Q: What is the target, and where does the binder sit?

A: It is a TOBE domain protein from an unclassified Syntrophorhabdus, and the sequence may cover just one domain. The site spans several strands, nearby loops and a short helical stretch. All structures and binding effects here are predictions from computer-modelled interfaces, not measurements.

Q: The target sequence is: MNTLRGKISELTTSGNMTLAGMDVDGTRMTAVMIGTPEKVSYLRMSGDVELLFNESAVSIGKMIEGQLSLNNQLDCTVERLVMGEILTQVILSFKGEHLTSLITTMSAKRLDLKAGDCVTAFIKTNEVMLKEPDGAGNGD

The starting design, a 76-residue minibinder, is: SMAEILKDMRVPLLLKGKSGETLNGRVEELEENKDGSYRVKLEVYDKKGNARTYTLTVKDIDNILEEVEEFLDKQQ

Modelled complex:
């Protein structure tokens, strides 16, 4: 499970659904949920949140041109790869934070991923969960 | 529909635990019963992202948040 810290910058609620926009170290991220802001105190403008998303929810693009419906686009550097026979774990650096992507080894080879590469991490809005920060720095 | 949002798009549920803590849920399996209720296999995530799996009957899928929270409140 990847974790990032952000601050609520936008909220839109329609019925039981809420779309949250967040500033994450100068990068905009979004999360969608079944739930409304009145349920929790942190879903408010300028509220501090933690963003959670699975390694398997992180796709990697290299030298992508055009526009994608994937709202969460994080400019990263590849730190290292742990290649298995079928699956490869890619360790990314995003603004000094570590993120992990789990992709097929076939995809890692096709993209020719190497340490030092500049890539974009893509995460769908529905793959991001929000929670209240614990108040400590990086969680243990 | 709510069923499609929960099952096909896998949009997270914003849940409140007994102590007021935030929990995140996702529907893993959703099956409509003949009486119009749903059998729901739900994953609930803790603060570390570890999942616990629950199976419950939801009578009105549009009220899934309230029904899930009531169900979780009964868990010891």
């Amino acid at each position: 499970m990847n974790t990032l810290r952000g601050k609520i910058s936008e909220l839109t609620t329609s019925g039981n659904m809420t779309l949250a926009g967040m500033d994450v170290d100068g990068t905009r991220m979004t999360a969608v949920m079944i739930g409304t802001p009145e349920k929790v105190s942190y879903l408010r403008m300028s509220g501090d949140v933690e963003l959670l998303f699975n390694e398997s929810a992180v796709s990697i693009g290299k030298m992508i041109e055009g526009q994608l419906s994937l709202n969460n686009q994080l400019d990263c550097t590849v730190e290292r790869l742990v290649m298995g026979e079928i699956l490869t774990q890619v360790i990314l650096s995003f603004k000094g934070e570590h993120l992990t992507s789990l992709i097929t080894t076939m995809s890692a080879k096709r993209l020719d991923l190497k340490a030092g590469d500049c890539v974009t991490a893509f995460i769908k809005t529905n793959e991001v969960m929000l929670k209240e920060p614990d108040g400590a720095g990086n969680g243990d | 529909s709510m069923a499609e949002i929960l099952k096909d798009m896998r949009v997270p549920l914003l849940l409140k635990g007994k102590s007021g803590e935030t929990l995140n849920g996702r529907v893993e399996e959703l099956e409509e019963n003949k009486d119009g209720s749903y059998r729901v296999k739900l994953e609930v995530y803790d603060k570390k992202g570890n999942a616990r799996t629950y199976t419950l009957t939801v009578k009105d899928i549009d009220n899934i948040l309230e029904e899930v929270e009531e169900f979780l409140d009964k868990q010891q």

How do they meet?

A: The binder's first helix, the following loop and its first strand gather around target Ile34. Its second and third strands reach target Tyr42 and Met129, and its second helix approaches Ile34 and Lys39. Each round makes a change to the parent, the best design so far.

Q: The first round tries E69L, in the binder's second helix. What happens?

A: Predicted affinity is lower. Glu69 forms a salt bridge with target Lys39, whereas Leu69 finds no steady partner. The hydrogen bond from binder Lys16 to the Lys39 backbone also goes. Removing a negative charge beside this lysine probably accounts for the drop.

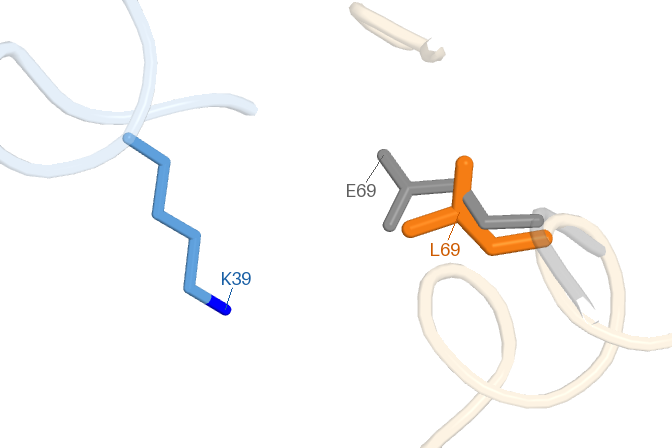
E69L beside target Lys39, with the old side chain in gray, the new one in orange and target residues in blue. In every panel, a dashed line is a polar contact in that particular model; the text goes by what most predictions agree on, which may be fewer bonds.

Q: What about L6Y, in the first helix?

A: It ranks worse. Like Leu6, the tyrosine rests against target Ile34, and it adds a hydrogen bond to target Asn16, but binder Lys16 loses its bond to the target. A new hydrogen bond need not pay for fitting in a larger ring.

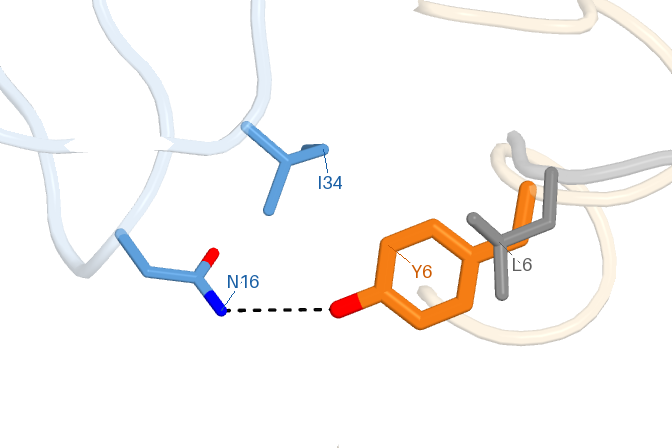
L6Y with target Asn16 and Ile34.

Q: And K16V, in the first strand?

A: This change is expected to enhance affinity. Lys16 hydrogen-bonds to the backbone of target Lys39, while Val16 simply lies against that residue. Binder Leu14 gains contact with target Leu43, although the Glu69 salt bridge drops out. Valine favors strands and removes a positive charge near a target lysine, and either could help. The K16V design becomes the parent.

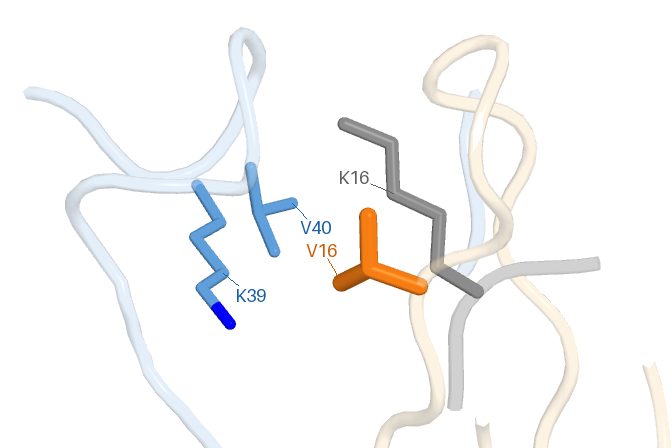
K16V with target Lys39 and Val40.

Q: How does T22W fare, in the second strand?

A: The predicted effect is strongly negative. In this parent, Thr22 touches target Val40 and Tyr42 and hydrogen-bonds to the latter. Tryptophan touches both and reaches Lys39, but loses the bond, and binder Val16 comes away from Lys39. The large ring seems to disturb a region that a small polar residue fits well.

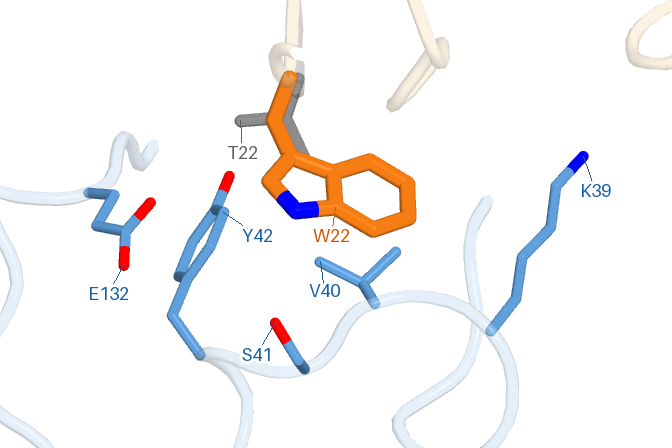
T22W with target Lys39, Val40, Tyr42 and nearby residues.

Q: What does L13F do, in the first strand?

A: It ranks far worse. Both side chains contact target Ile34. Elsewhere, binder Thr22 leaves target Val40 and binder Leu65 leaves Gly35, while some polar contacts appear. The ring may shift the binder's seating, but the contacts do not explain so large a drop.

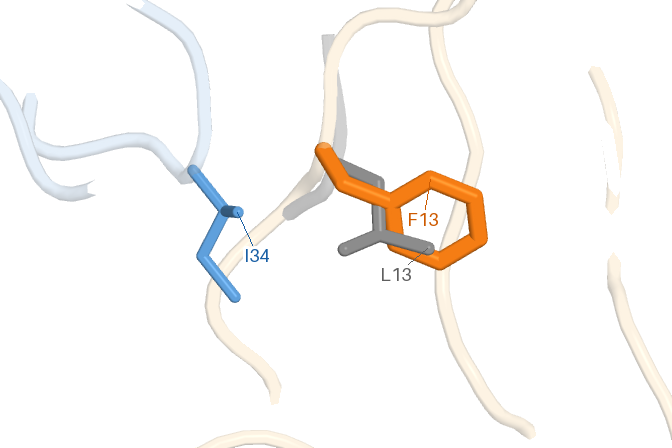
L13F beside target Ile34.

Q: And Y45L, in the third strand?

A: Predicted affinity is essentially unchanged. Leucine lies against target Met129 as tyrosine does, which suggests that a nonpolar contact is enough here. The parent keeps Tyr45.

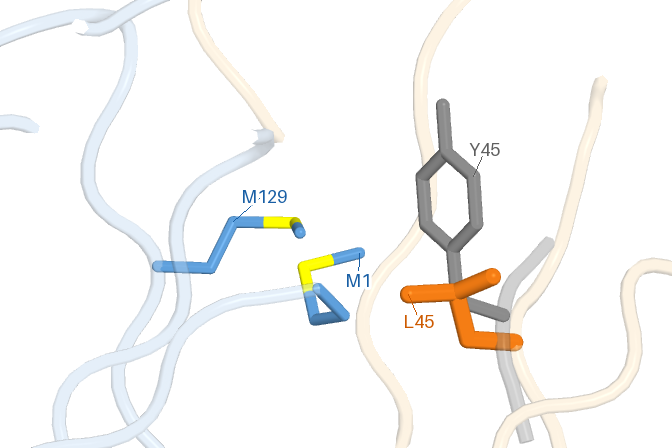
Y45L with target Met1 and Met129.

Q: What comes of L65F, in the second helix?

A: It is expected to reduce affinity sharply. Phe65 meets target Ile34 and Gly35, just as Leu65 does, so the contacts offer no clear reason. A rigid, bulky ring may be hard to accommodate against this target loop.

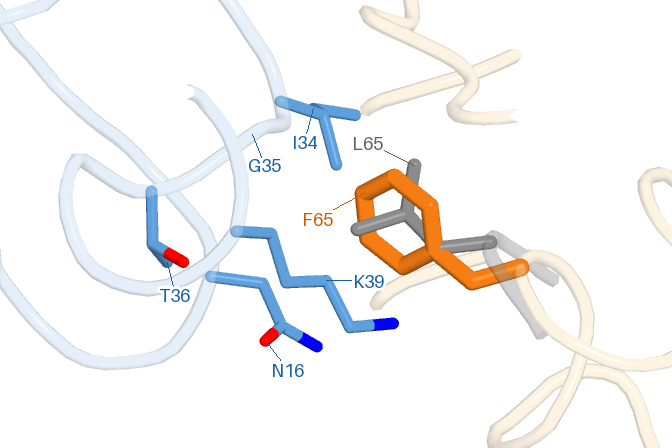
L65F with target Asn16, Ile34, Gly35 and Lys39.

Q: How about N24L, in the second strand?

A: The predicted effect is negative. Asn24 touches target Met129 and hydrogen-bonds to the backbone of Leu130. Leucine spreads across Met129, Leu130 and Lys131 but cannot make that side-chain bond, and binder Thr22 loses its bond to target Tyr42. The extra nonpolar contact apparently does not compensate.

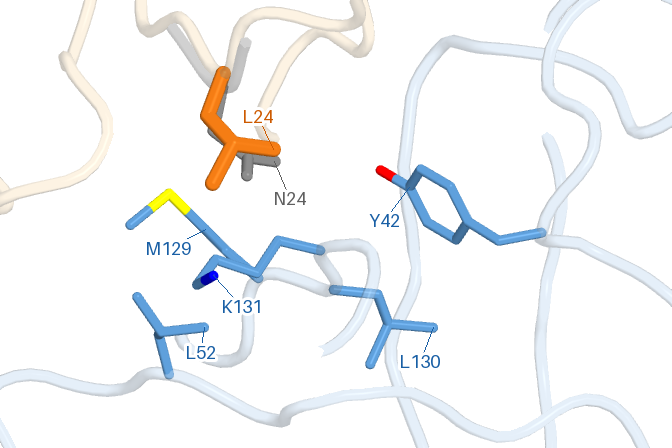
N24L with target Met129, Leu130, Lys131 and nearby residues.

Q: What happens with P12G, in the loop before the first strand?

A: Predicted affinity is lower. The backbone hydrogen bond with target Ile34 survives, but the proline ring's contact with target Met129 is gone. Glycine also allows far more backbone motion, which may make the loop costlier to hold in place.

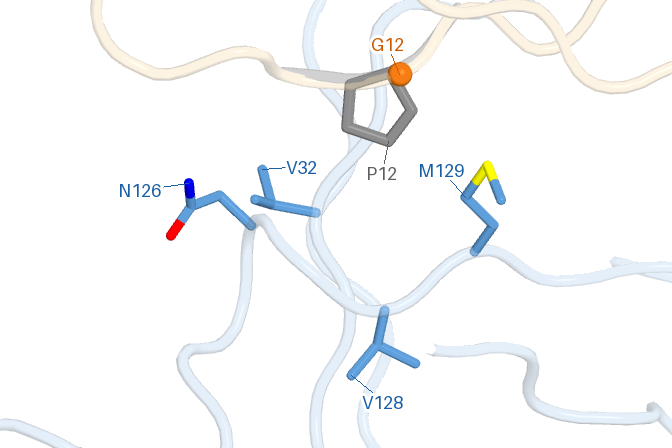
P12G with target Val32, Asn126, Val128 and Met129.

Q: And N24W?

A: That ranks much worse. Trp24 retains the contact with target Met129 and a hydrogen bond to the Leu130 backbone. However, binder Thr22 loses its close fit with target Val40 and Tyr42, and binder Leu14 leaves Leu43. The bulk probably pushes neighboring parts of the interface apart.

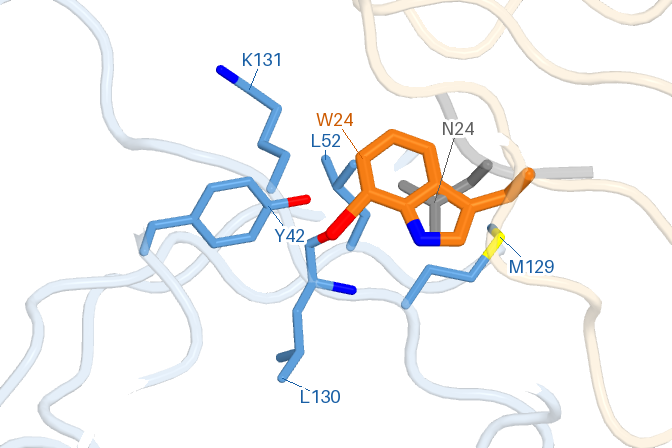
N24W with target Tyr42, Met129, Leu130 and nearby residues.

Q: What does V11Y do, in the loop after the first helix?

A: It is expected to reduce affinity. Val11 sits against target Val32, Met33 and Ile34. Tyrosine extends to Met17 and Asn126 but gives up Met33. A compact side chain seems to suit this hydrophobic strand better than one with a longer reach.

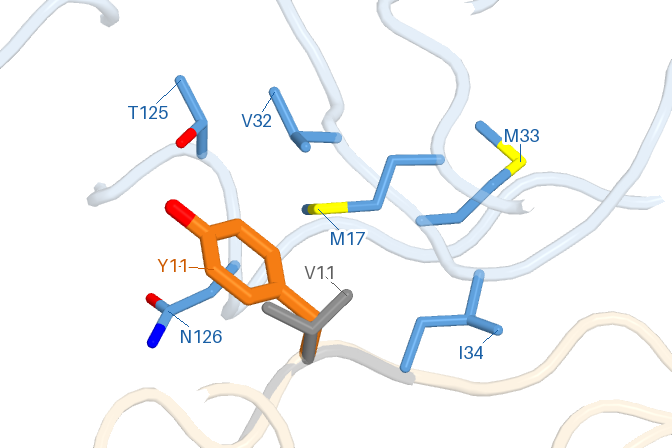
V11Y with target Met17, Val32, Met33, Ile34 and Asn126.

Q: How does L65D fare?

A: The predicted effect is positive. Leu65 offers only nonpolar contact with target Ile34 and Gly35. Asp65 still touches Ile34, and it adds a hydrogen bond to target Asn16 and a salt bridge with Lys39. The backbone of binder Asp62 also bonds to Asn16, and the Glu69 salt bridge returns, though Leu6 loosens from Ile34. A short acidic side chain appears to match these polar neighbors. The parent now carries K16V+L65D.

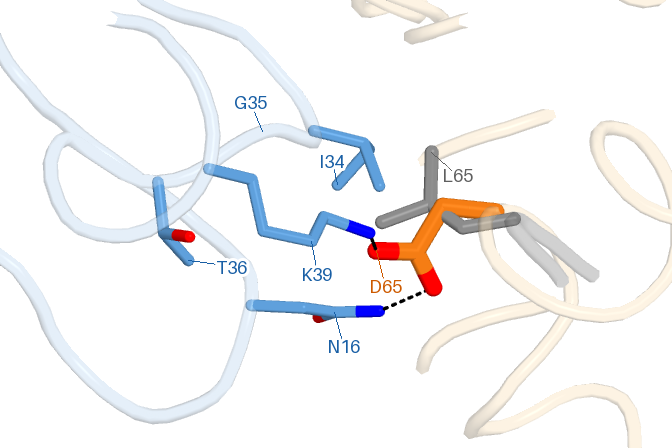
L65D with target Asn16, Ile34, Gly35 and Lys39.

Q: What about L6S on this parent?

A: Predicted affinity is much lower. Leu6 only grazes target Ile34, as does serine. Yet binder Met2 loses Ile34, Ile5 loses target Met17, and Leu14 loses target Met33. Leucine may therefore matter by holding the first helix in position, which a small polar residue would do poorly.

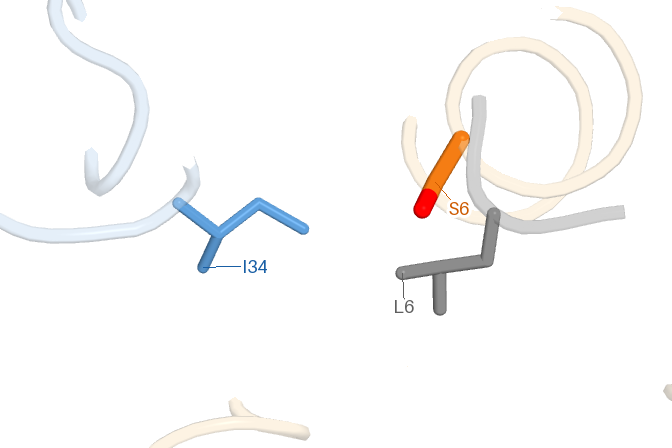
L6S beside target Ile34.

Q: And N24W, now with Asp65 present?

A: Again it ranks far worse. Tryptophan preserves the bond that Asn24 makes to the target Leu130 backbone and also reaches Met33. But binder Leu14 separates from target Val40 and Leu43, and Thr22 from Val40. Similar losses on both parents point toward crowding.

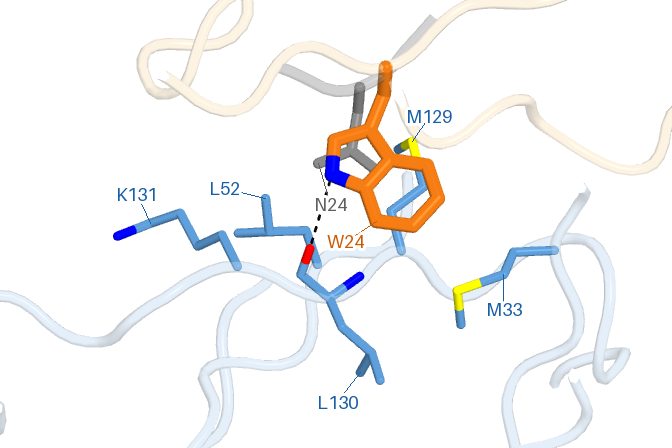
N24W with target Met33, Met129, Leu130 and nearby residues.

Q: What is the result of T22Y?

A: The predicted effect is negative. Tyrosine stays against target Val40 and Tyr42, but trades threonine's hydrogen bond to Tyr42 for bonding with Ser41. Binder Val16 leaves target Lys39. Both losses also occur with tryptophan, suggesting that large rings fit this position poorly.

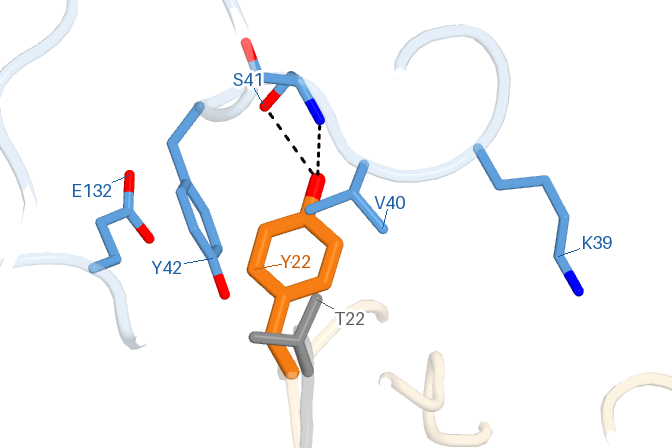
T22Y with target Val40, Ser41, Tyr42 and nearby residues.

Q: How does P12D do?

A: It ranks worse. Aspartate keeps proline's links to target Ile34 and Met129, touches Met33 and hydrogen-bonds to the Leu130 backbone. Meanwhile, binder Ile5 loses target Met17, and the backbone bond to target Asn126 shifts from binder Met9 to Arg10. Taken with the glycine result, this suggests that proline helps set the loop's shape.

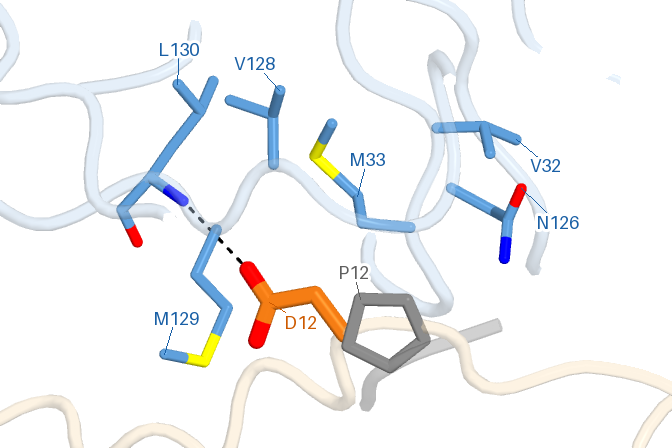
P12D with target Met33, Asn126, Met129 and Leu130.

Q: And L6Y on the current parent?

A: It is expected to reduce affinity greatly. Tyr6 makes firmer contact with target Ile34 than Leu6 does, but binder Met2 loses that residue, Leu14 loses target Met33, and Asp65 sits less closely against target Asn16. The ring seems to gain its contact at its neighbors' expense.

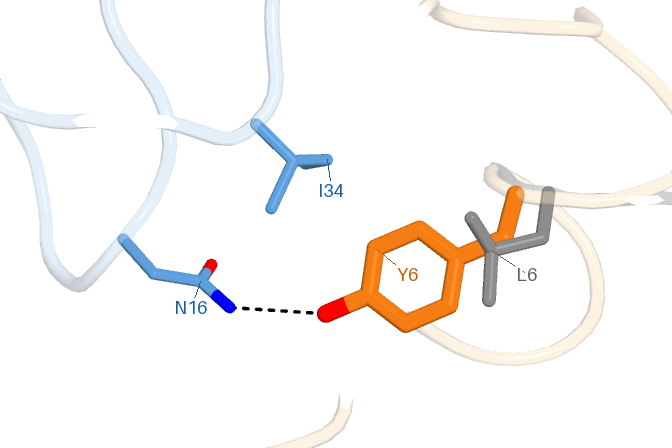
L6Y with target Asn16 and Ile34.

Q: What about L6V?

A: Predicted affinity is about the same. Valine, like leucine, only brushes target Ile34, and the other contacts hold. Set beside serine and tyrosine, this suggests a preference for a modest aliphatic side chain. Leu6 stays.

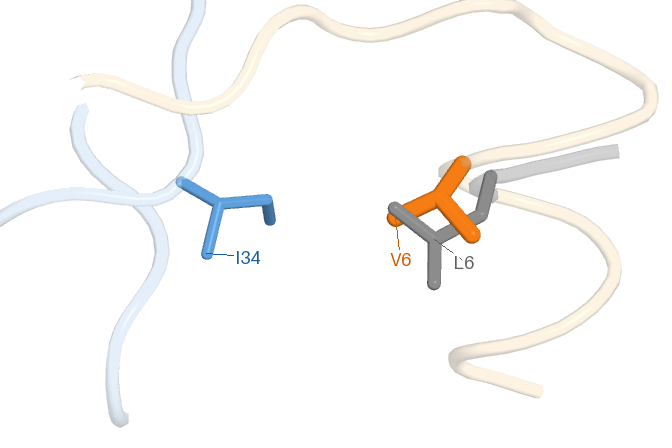
L6V beside target Ile34.

Q: Which design is best overall?

A: The one carrying K16V+L65D, with a confidently modelled interface and much higher predicted affinity than the start. Its sequence is: SMAEILKDMRVPLLLVGKSGETLNGRVEELEENKDGSYRVKLEVYDKKGNARTYTLTVKDIDNIDEEVEEFLDKQQ

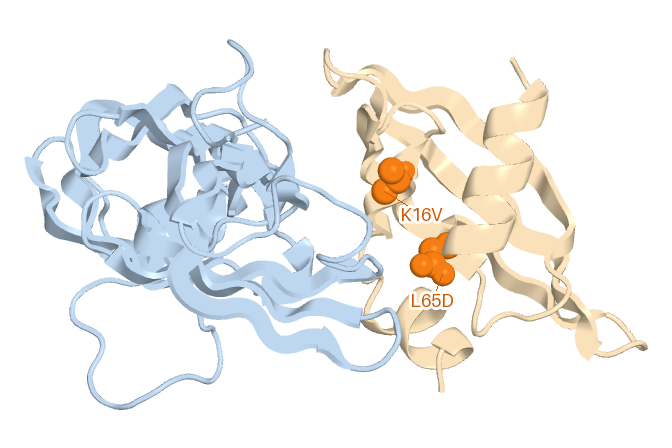
The final complex, with the target in pale blue, the binder in pale orange and the side chains that differ from the start as orange spheres.

Q: What does this target want from a binder?

A: The predictions favor a close, mostly aliphatic fit along target Val32, Met33 and Ile34. Binder Val11 covers that stretch, Pro12 and Leu14 make backbone hydrogen bonds with Ile34, and Leu14 extends to target Val40 and Leu43. Behind them, leucine or valine suits binder position 6, and leucine is preferred to phenylalanine at 13.

Around target Lys39 and Asn16, they favor acidic partners, Asp65 and Glu69, with valine in place of lysine at binder position 16. Small polar residues suit the second strand, where Thr22 bonds to target Tyr42 and Asn24 to the Leu130 backbone. Target Met129 accepts either tyrosine or leucine from position 45. Binder Arg26 pairs with target Glu127, though no round tests its importance.

The predictions argue against aromatic rings at binder positions 6, 11, 13, 22, 24 and 65, against serine at 6 or leucine at 24 and 69, and against replacing Pro12. They favor side chains that match their partners in size and charge while leaving neighboring contacts in place.